# Minibinder design against a DUF1820 family protein

The target was a DUF1820 family protein from Gammaproteobacteria.

Target sequence: MVKQKIYKIKFFQVGEVYEIYAKNIYQSDFYAFLEIDGYIFDTKNNLVVDTSEEKLKAEFLNVQKTLLPINSIVRIDVVNEIGKSKISKADSKNLAQFPINIVPDKTK

Starting binder sequence: SDEREFKLELMRQMMENFFATRALQFEALDKENGGLSDEQKREFMRSFRPELRDLMRMVRALMRQQ

Computed backbone of the complex, before any changes:
């Protein structure tokens, strides 16, 4: 029973914490960068309009792929189902919490 | 040269994100404490020294990559 892997990526960007879902993560040809594409924003059980997720959909609308420096990544989870993407303000608790999670190297 | 210029942009983004994040941590601590003493400021700066070393190692490796 083969399912598409879904990655939840949590990362810092200029004082904000992003939580997004994507189908594809791979090591970049550029050292210390991760590449992400295949963004997922569809949650069928939304009973309330979530302006954070709508803002993220607009932000990534024309983005083919994203290169993230590894030191901006809080953690990466392989998840069974998508959740809501969101942006929140970074605080000292979030900024101190998590080491960078390493994605398997596909170039070796 | 296009690759080198792109690497310089990647380096700039990496450094900007690092320092912007640390500036926000400082602001949060300063606000929570009603101001920080000079010693508290020095301790804050010392606490990021290992991370700055790691950042500079990553930058060096990025720029040396063929």

All structures and binding effects described here were computed, and confirming them would take experiments.

## N17D

The N17D mutant was predicted to bind worse than the starting design, which remained the baseline. The swap put a negative charge in place of a neutral amide on the binder's first helix. Neither design could be placed reliably on the target, so no contacts explained the loss.

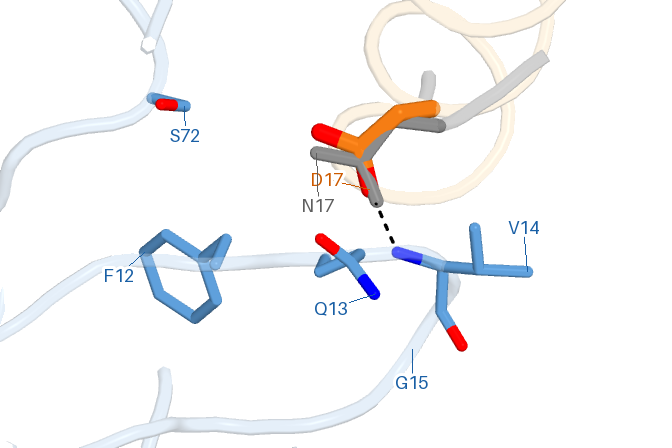
N17D near target Phe12, Gln13, Val14 and Gly15, with the old side chain in gray, the new one in orange and target residues in blue. Throughout, dashed lines are the polar contacts of just the one model drawn; the text follows the consensus of the predictions, so the two can differ.

## K7E and L55I

With K7E and L55I, the modelled interaction got weaker, and both swaps were dropped. One reversed a charge on the first helix, and the other put a beta-branched residue in the second. The binding mode stayed uncertain, leaving the cause open.

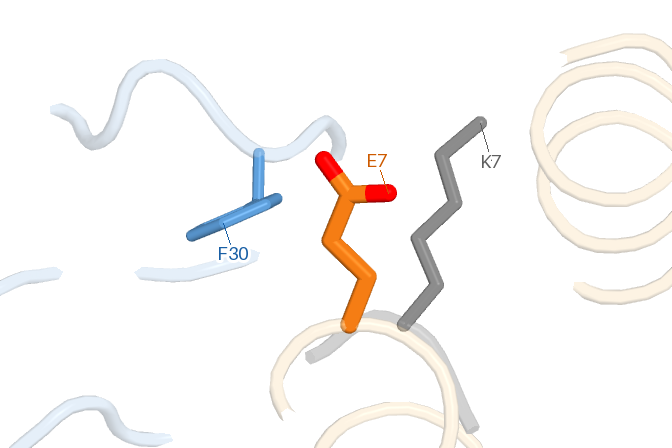
K7E beside target Phe30.

## F6W and Q25E

Together, F6W and Q25E were predicted to weaken binding and were not kept. They gave the first helix a larger aromatic ring and an extra negative charge, but produced no dependable interface to interpret.

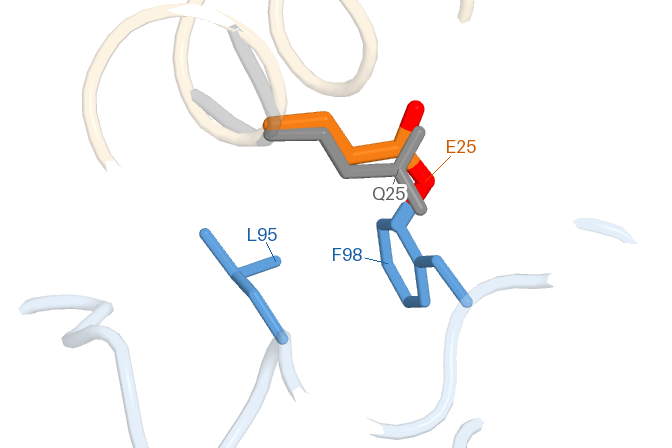
Q25E near target Leu95 and Phe98, with the old binder laid onto the new pose.

## F6L, L10N and M14W

The mutant carrying F6L, L10N and M14W was predicted to bind worse, so the baseline stood. These swaps reshaped a hydrophobic stripe along the first helix and made its middle polar. That may have spoiled a potential binding surface, though no reliable contacts were available to support the idea.

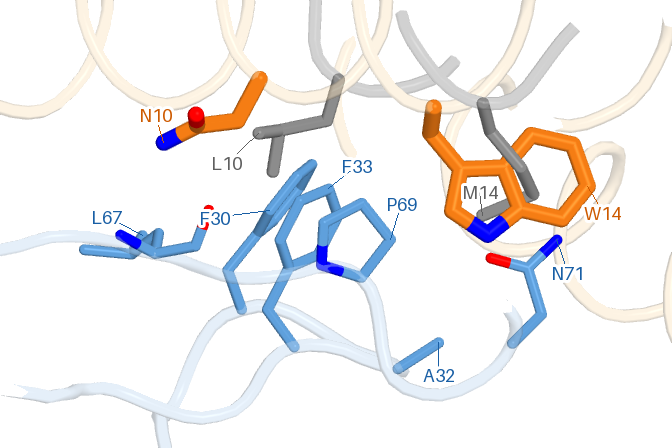
M14W and L10N among target Phe30, Phe33, Leu67 and Pro69.

## L10I

On its own, L10I was predicted to weaken binding and was set aside. Isoleucine matches leucine in size but branches closer to the backbone and favors helices less. With neither design convincingly docked, a preference for leucine's shape at this first-helix position was only an inference.

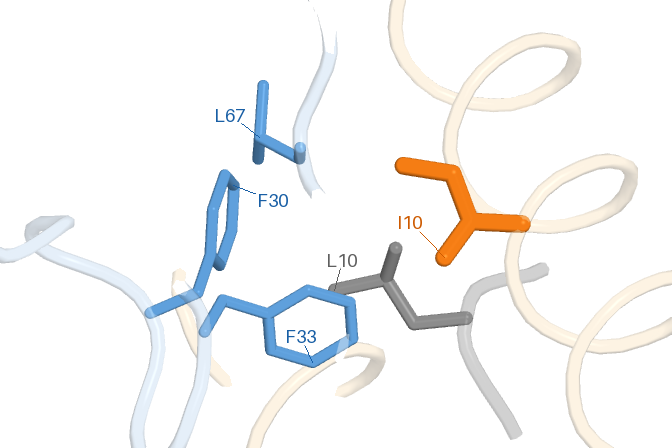
L10I beside target Phe30, Phe33 and Leu67.

## E3R and Q25Y

With E3R and Q25Y, the modelled interaction got stronger, and this mutant became the baseline. The binder now had a well-defined position on the target. At the start of its first helix, Arg3 lay against target Phe30, while farther along, Tyr25 met target Leu95 and Ile100.

Arginine can lie flat on an aromatic ring, and tyrosine offers aliphatic side chains a broader nonpolar face than glutamine does. Either swap, or both, could have helped anchor the helix.

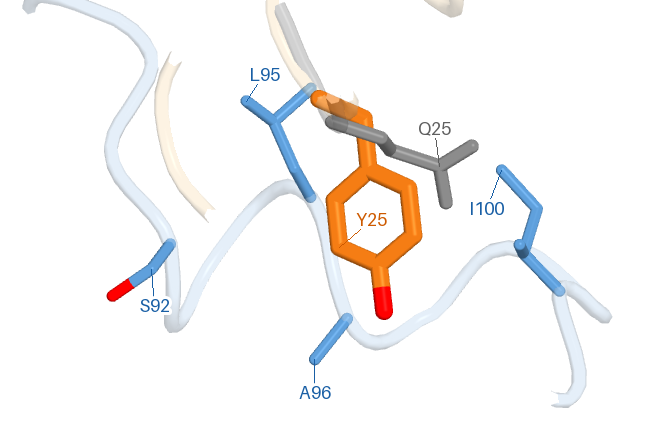
Q25Y near target Ser92, Leu95 and Ile100, with the old binder superimposed on the new pose.

## K7A, Q40R and L62D

The combination of K7A, Q40R and L62D was predicted to bind far worse and was discarded. In the baseline, binder Lys7 and Leu62, from different helices, both rested on target Phe30, and binder Gln40 grazed the target from Ile102 to Asp105. The mutant lost its defined placement. Shortening one neighbor of target Phe30 and turning another into a carboxylate probably stripped nonpolar cover from the ring, although Q40R may also have contributed.

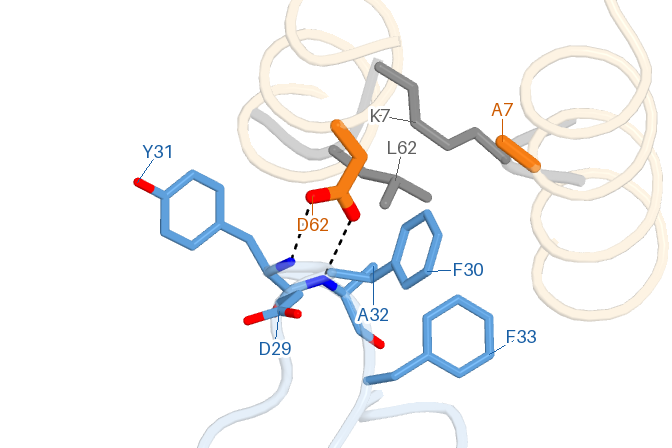
L62D and K7A around target Asp29, Phe30 and Tyr31.

## L24G

L24G was predicted to strengthen binding and joined the baseline. On the binder's first helix, Leu24 had leaned on target Gly15, whereas Gly24 only brushed target Ala90. The neighboring binder Tyr25 gained packing with target Phe12, Ala90 and Asp91, while binder Glu16 and Ala28 lost touch with target Val14 and Ser92, respectively. The benefit therefore seemed indirect, perhaps because removing the leucine let the target settle differently around the tyrosine.

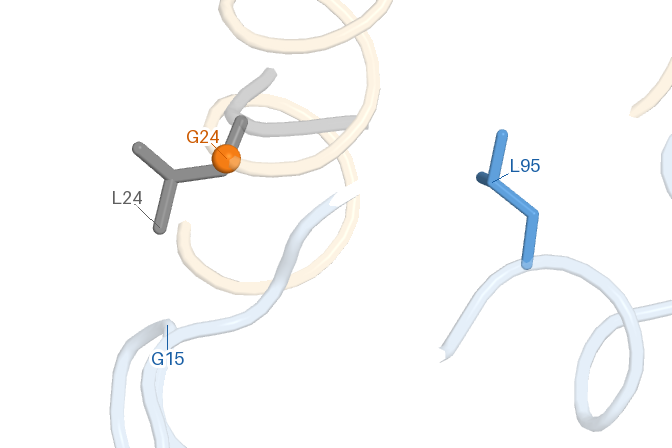
L24G near target Gly15 and Leu95.

## E43Q and A61R

The E43Q and A61R mutant was predicted to bind better, and both second-helix swaps were carried forward. Binder Glu43 had made no lasting contact, but Gln43 lightly touched target Asn101 and Ile102. Binder Arg61 sat against target Tyr31, as the alanine had.

A neutral amide may have been easier to bring near the target, and arginine could cover more of the tyrosine ring, but neither swap was tested alone. Binder Tyr25 gave up its contacts with target Phe12, Ala90 and Asp91, suggesting that these were dispensable.

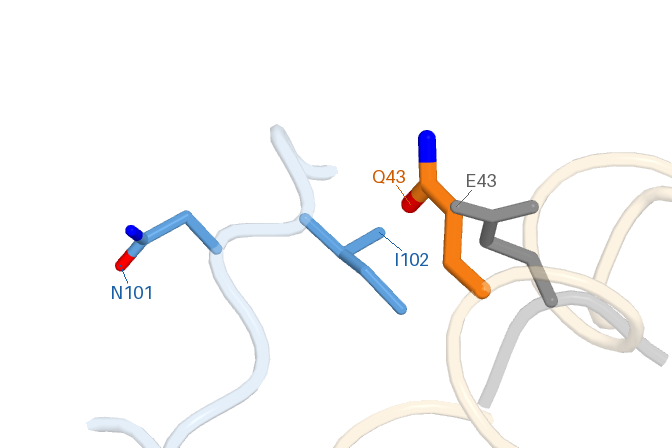
E43Q beside target Asn101 and Ile102.

## T21M and L55Y

After T21M and L55Y, the modelled interaction got much weaker, and the baseline was retained. On the first helix, binder Thr21 had touched target Phe12 and Phe98 and hydrogen-bonded to the backbone of target Gly15. Methionine kept the packing but had no hydroxyl for the bond. Binder position 55 only skimmed target Asn71, whether leucine or tyrosine.

Binder Arg22 also parted from target Phe98, and new contacts from binder Glu16, Ala20 and Ala28 did not compensate. The missing bond and the added bulk at either site were plausible causes.

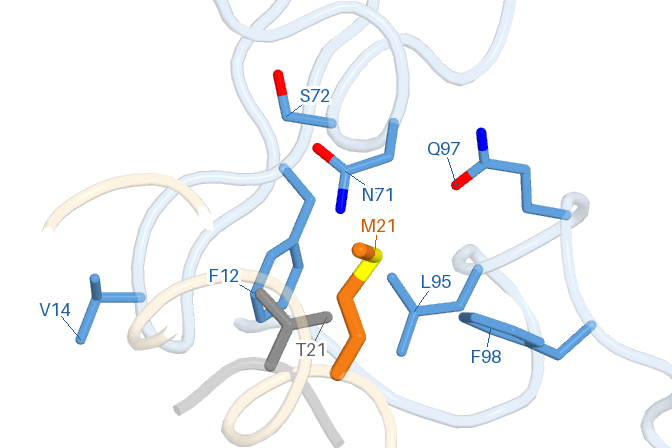
T21M among target Phe12, Val14, Leu95 and Phe98.

## G24I, S47G and R64A

Combining G24I, S47G and R64A was predicted to strengthen binding, giving a new baseline. Where binder Gly24 had hardly reached target Ala90, Ile24 nestled against target Val14 and Gly15. On the second helix, S47G loosened contact with target Ile100, and binder position 64 had no consistent partner before or after.

Binder Thr21 gained a hydrogen bond to the backbone of target Val14 and packing with Gly15, and binder Gln43 reached target Val103. Binder Ala20 and Thr21 lost packing with target Val14 and Phe98, respectively. Isoleucine may have fitted this target loop in a way the original leucine had not, but the credit belonged to the swaps as a group.

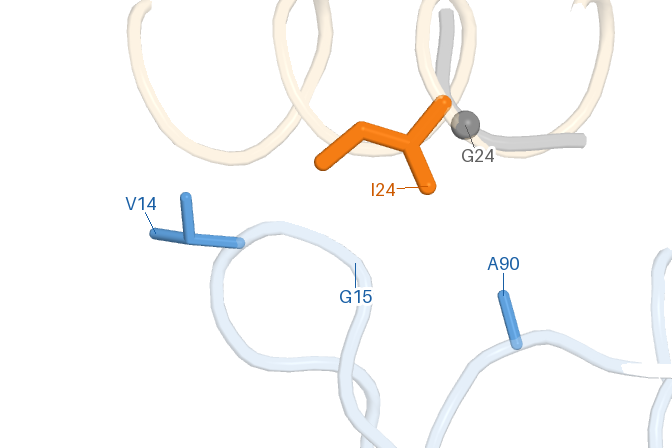
G24I near target Val14, Gly15 and Ala90.

## N17S and R61I

N17S with R61I left predicted binding essentially unchanged, and neither was adopted. Binder Asn17 had hydrogen-bonded to the backbone of target Phe12 and Val14 and touched Gln13. The shorter serine instead bonded to target Asn71, through both backbone and side chain, and touched Ser72. Binder Ile61 kept arginine's contact with target Tyr31.

Binder Thr21 lost its bonds to target Val14 and Gly15, while the backbone of binder Met14 gained one to target Asn71. One polar network apparently substituted for another.

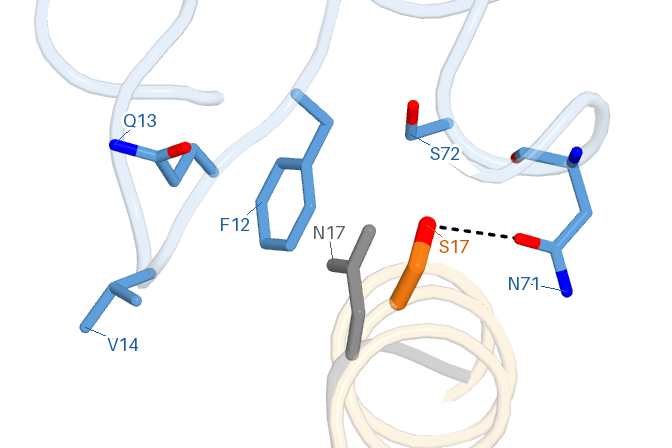
N17S with target Phe12, Gln13, Val14, Asn71 and Ser72.

## L10I and Q65K

The L10I and Q65K mutant was predicted to bind far worse and was rejected. Binder Leu10 had occupied a hydrophobic patch formed by target Phe30, Phe33 and Leu67. Near the binder's C-terminus, Gln65 had lain against target Phe30 and hydrogen-bonded to the backbone of Asp29 and Tyr31.

The mutant could no longer be docked reliably. Lysine cannot both donate and accept hydrogen bonds as an amide does, so packing and polar contacts at the same target loop may have suffered together.

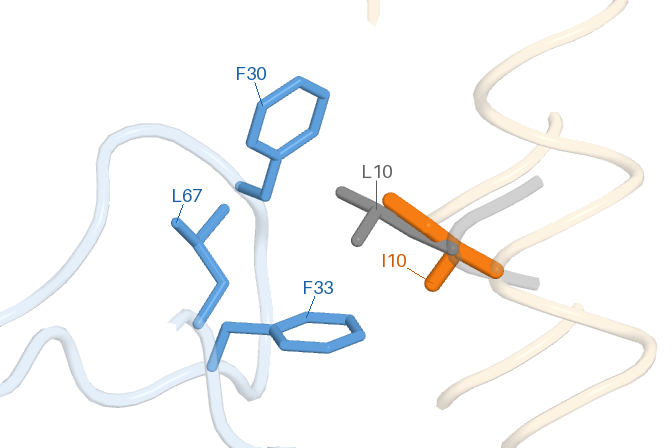
L10I, from the pair with Q65K, near target Phe30, Phe33 and Leu67.

## L10V and E32R

Pairing L10V with E32R was predicted to weaken binding greatly, and the baseline held. No clear binding mode remained. Valine was probably too short to fill the patch that binder Leu10 had occupied, though the charge reversal at binder Glu32, which had touched target Ser92, could also have mattered.

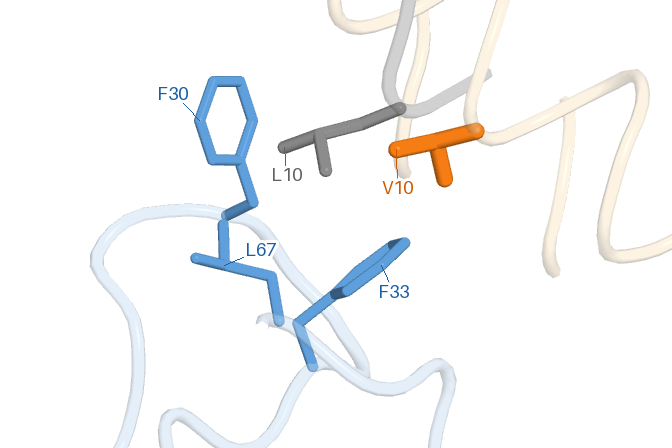
L10V beside target Phe30, Phe33 and Leu67.

## L10I, R22V and L55H

With L10I, R22V and L55H, the modelled interaction got far weaker, and none was kept. Besides altering binder Leu10, the swaps replaced Arg22, which had rested on target Phe98, and Leu55, which had grazed target Asn71. The binder's placement became uncertain. Two new beta-branched residues may have strained the first helix as well as changing its packing.

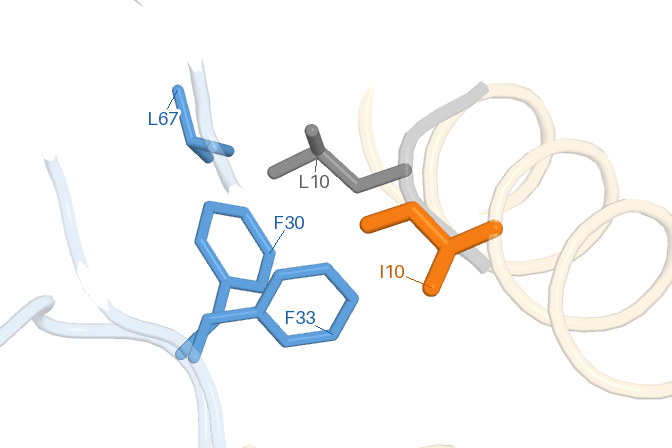
L10I, from the mutant with R22V and L55H, near target Phe30, Phe33 and Leu67.

## L10M, M14S and R61K

The L10M, M14S and R61K mutant was predicted to bind much worse and did not replace the baseline. Binder Met10 kept leucine's contact with target Phe33 but not those with Phe30 and Leu67. Binder Met14 had spanned target Phe33 and Pro69, whereas serine reached only the proline. Binder Lys61 still met target Tyr31.

Thinner hydrophobic cover was the likeliest explanation. Binder Thr21 also lost its bonds to the target backbone, and gains such as a hydrogen bond from binder Glu32 to target Ser92 did not offset the losses.

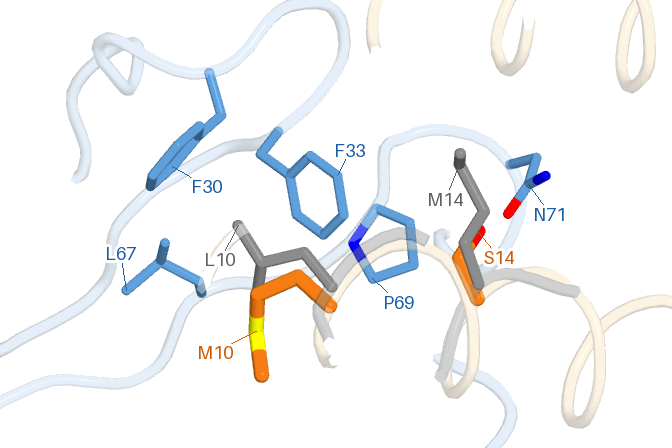
L10M and M14S among target Phe30, Phe33, Leu67 and Pro69.

## E51K, M58Q and L62V

The second-helix swaps E51K, M58Q and L62V were predicted to weaken binding sharply and were dropped. Binder Glu51 had lain along target Pro99 and Ile100, while lysine only brushed the proline. Binder Met58 had bridged target Tyr31, Ala32, Ile70 and Asn71; glutamine lost the latter pair, although it bonded to the Ala32 backbone. Binder position 62 shifted from target Phe30 to Tyr31.

The first helix gained some packing, but its Thr21 lost the bonds to target Val14 and Gly15. The new contacts apparently could not repay the losses.

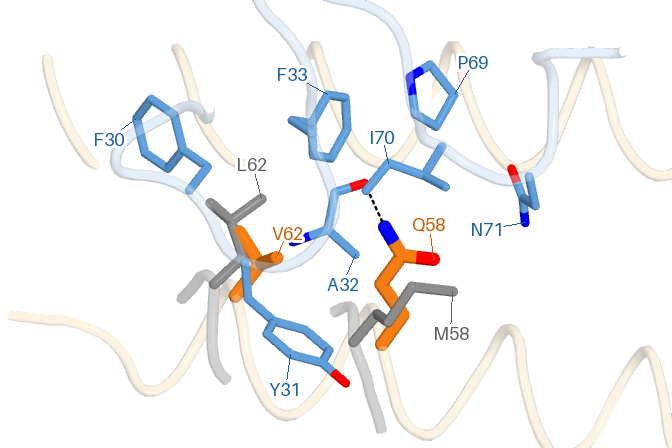
M58Q and L62V near target Phe30, Tyr31, Ala32, Ile70 and Asn71.

## E3R, L24I, Q25Y, E43Q, S47G, A61R and R64A together

The best design was the baseline established by G24I, S47G and R64A. It had a confidently modelled interface and was predicted to bind far better than the starting design.

Final binder sequence: SDRREFKLELMRQMMENFFATRAIYFEALDKENGGLSDEQKRQFMRGFRPELRDLMRMVRRLMAQQ

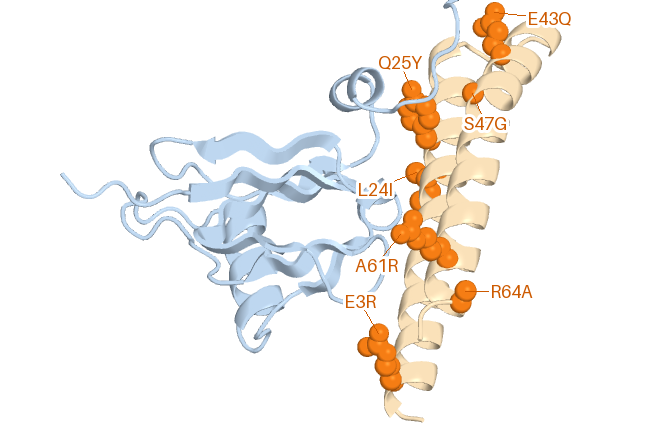
The whole final complex, with the target in pale blue, the binder in pale orange and side chains that differ from the start as orange spheres.

## What the predictions favored

The predictions favored generous nonpolar cover around target Phe30, Phe33, Leu67 and Pro69. Binder Phe6, Leu10, Met14 and Leu62 supplied it, flanked by the long side chains of Arg3 and Lys7, while Met58 bridged to target Ile70. Binder position 61 appeared to accept arginine or isoleucine against target Tyr31.

Exposed target backbone suited neutral hydrogen-bonding side chains: binder Asn17 and Thr21 along target Phe12 to Gly15, binder Gln65 at target Asp29 and Tyr31, and binder Gln40 and Gln43 at target Val103. Binder Ile24 added packing at target Val14. The target stretch from Leu95 to Ile102 took mainly aromatic and aliphatic partners, namely binder Tyr25, Leu29, Phe44 and Phe48, with Arg22 and Glu51 alongside. Some of these roles rested on the modelled structure alone.

The predictions argued against replacing binder Leu10, since even isoleucine alone fared worse. They also disfavored shorter or more polar residues at binder positions 14, 58 and 62, methionine at 21 and lysine at 65, though each of those warnings came from mutants with several swaps.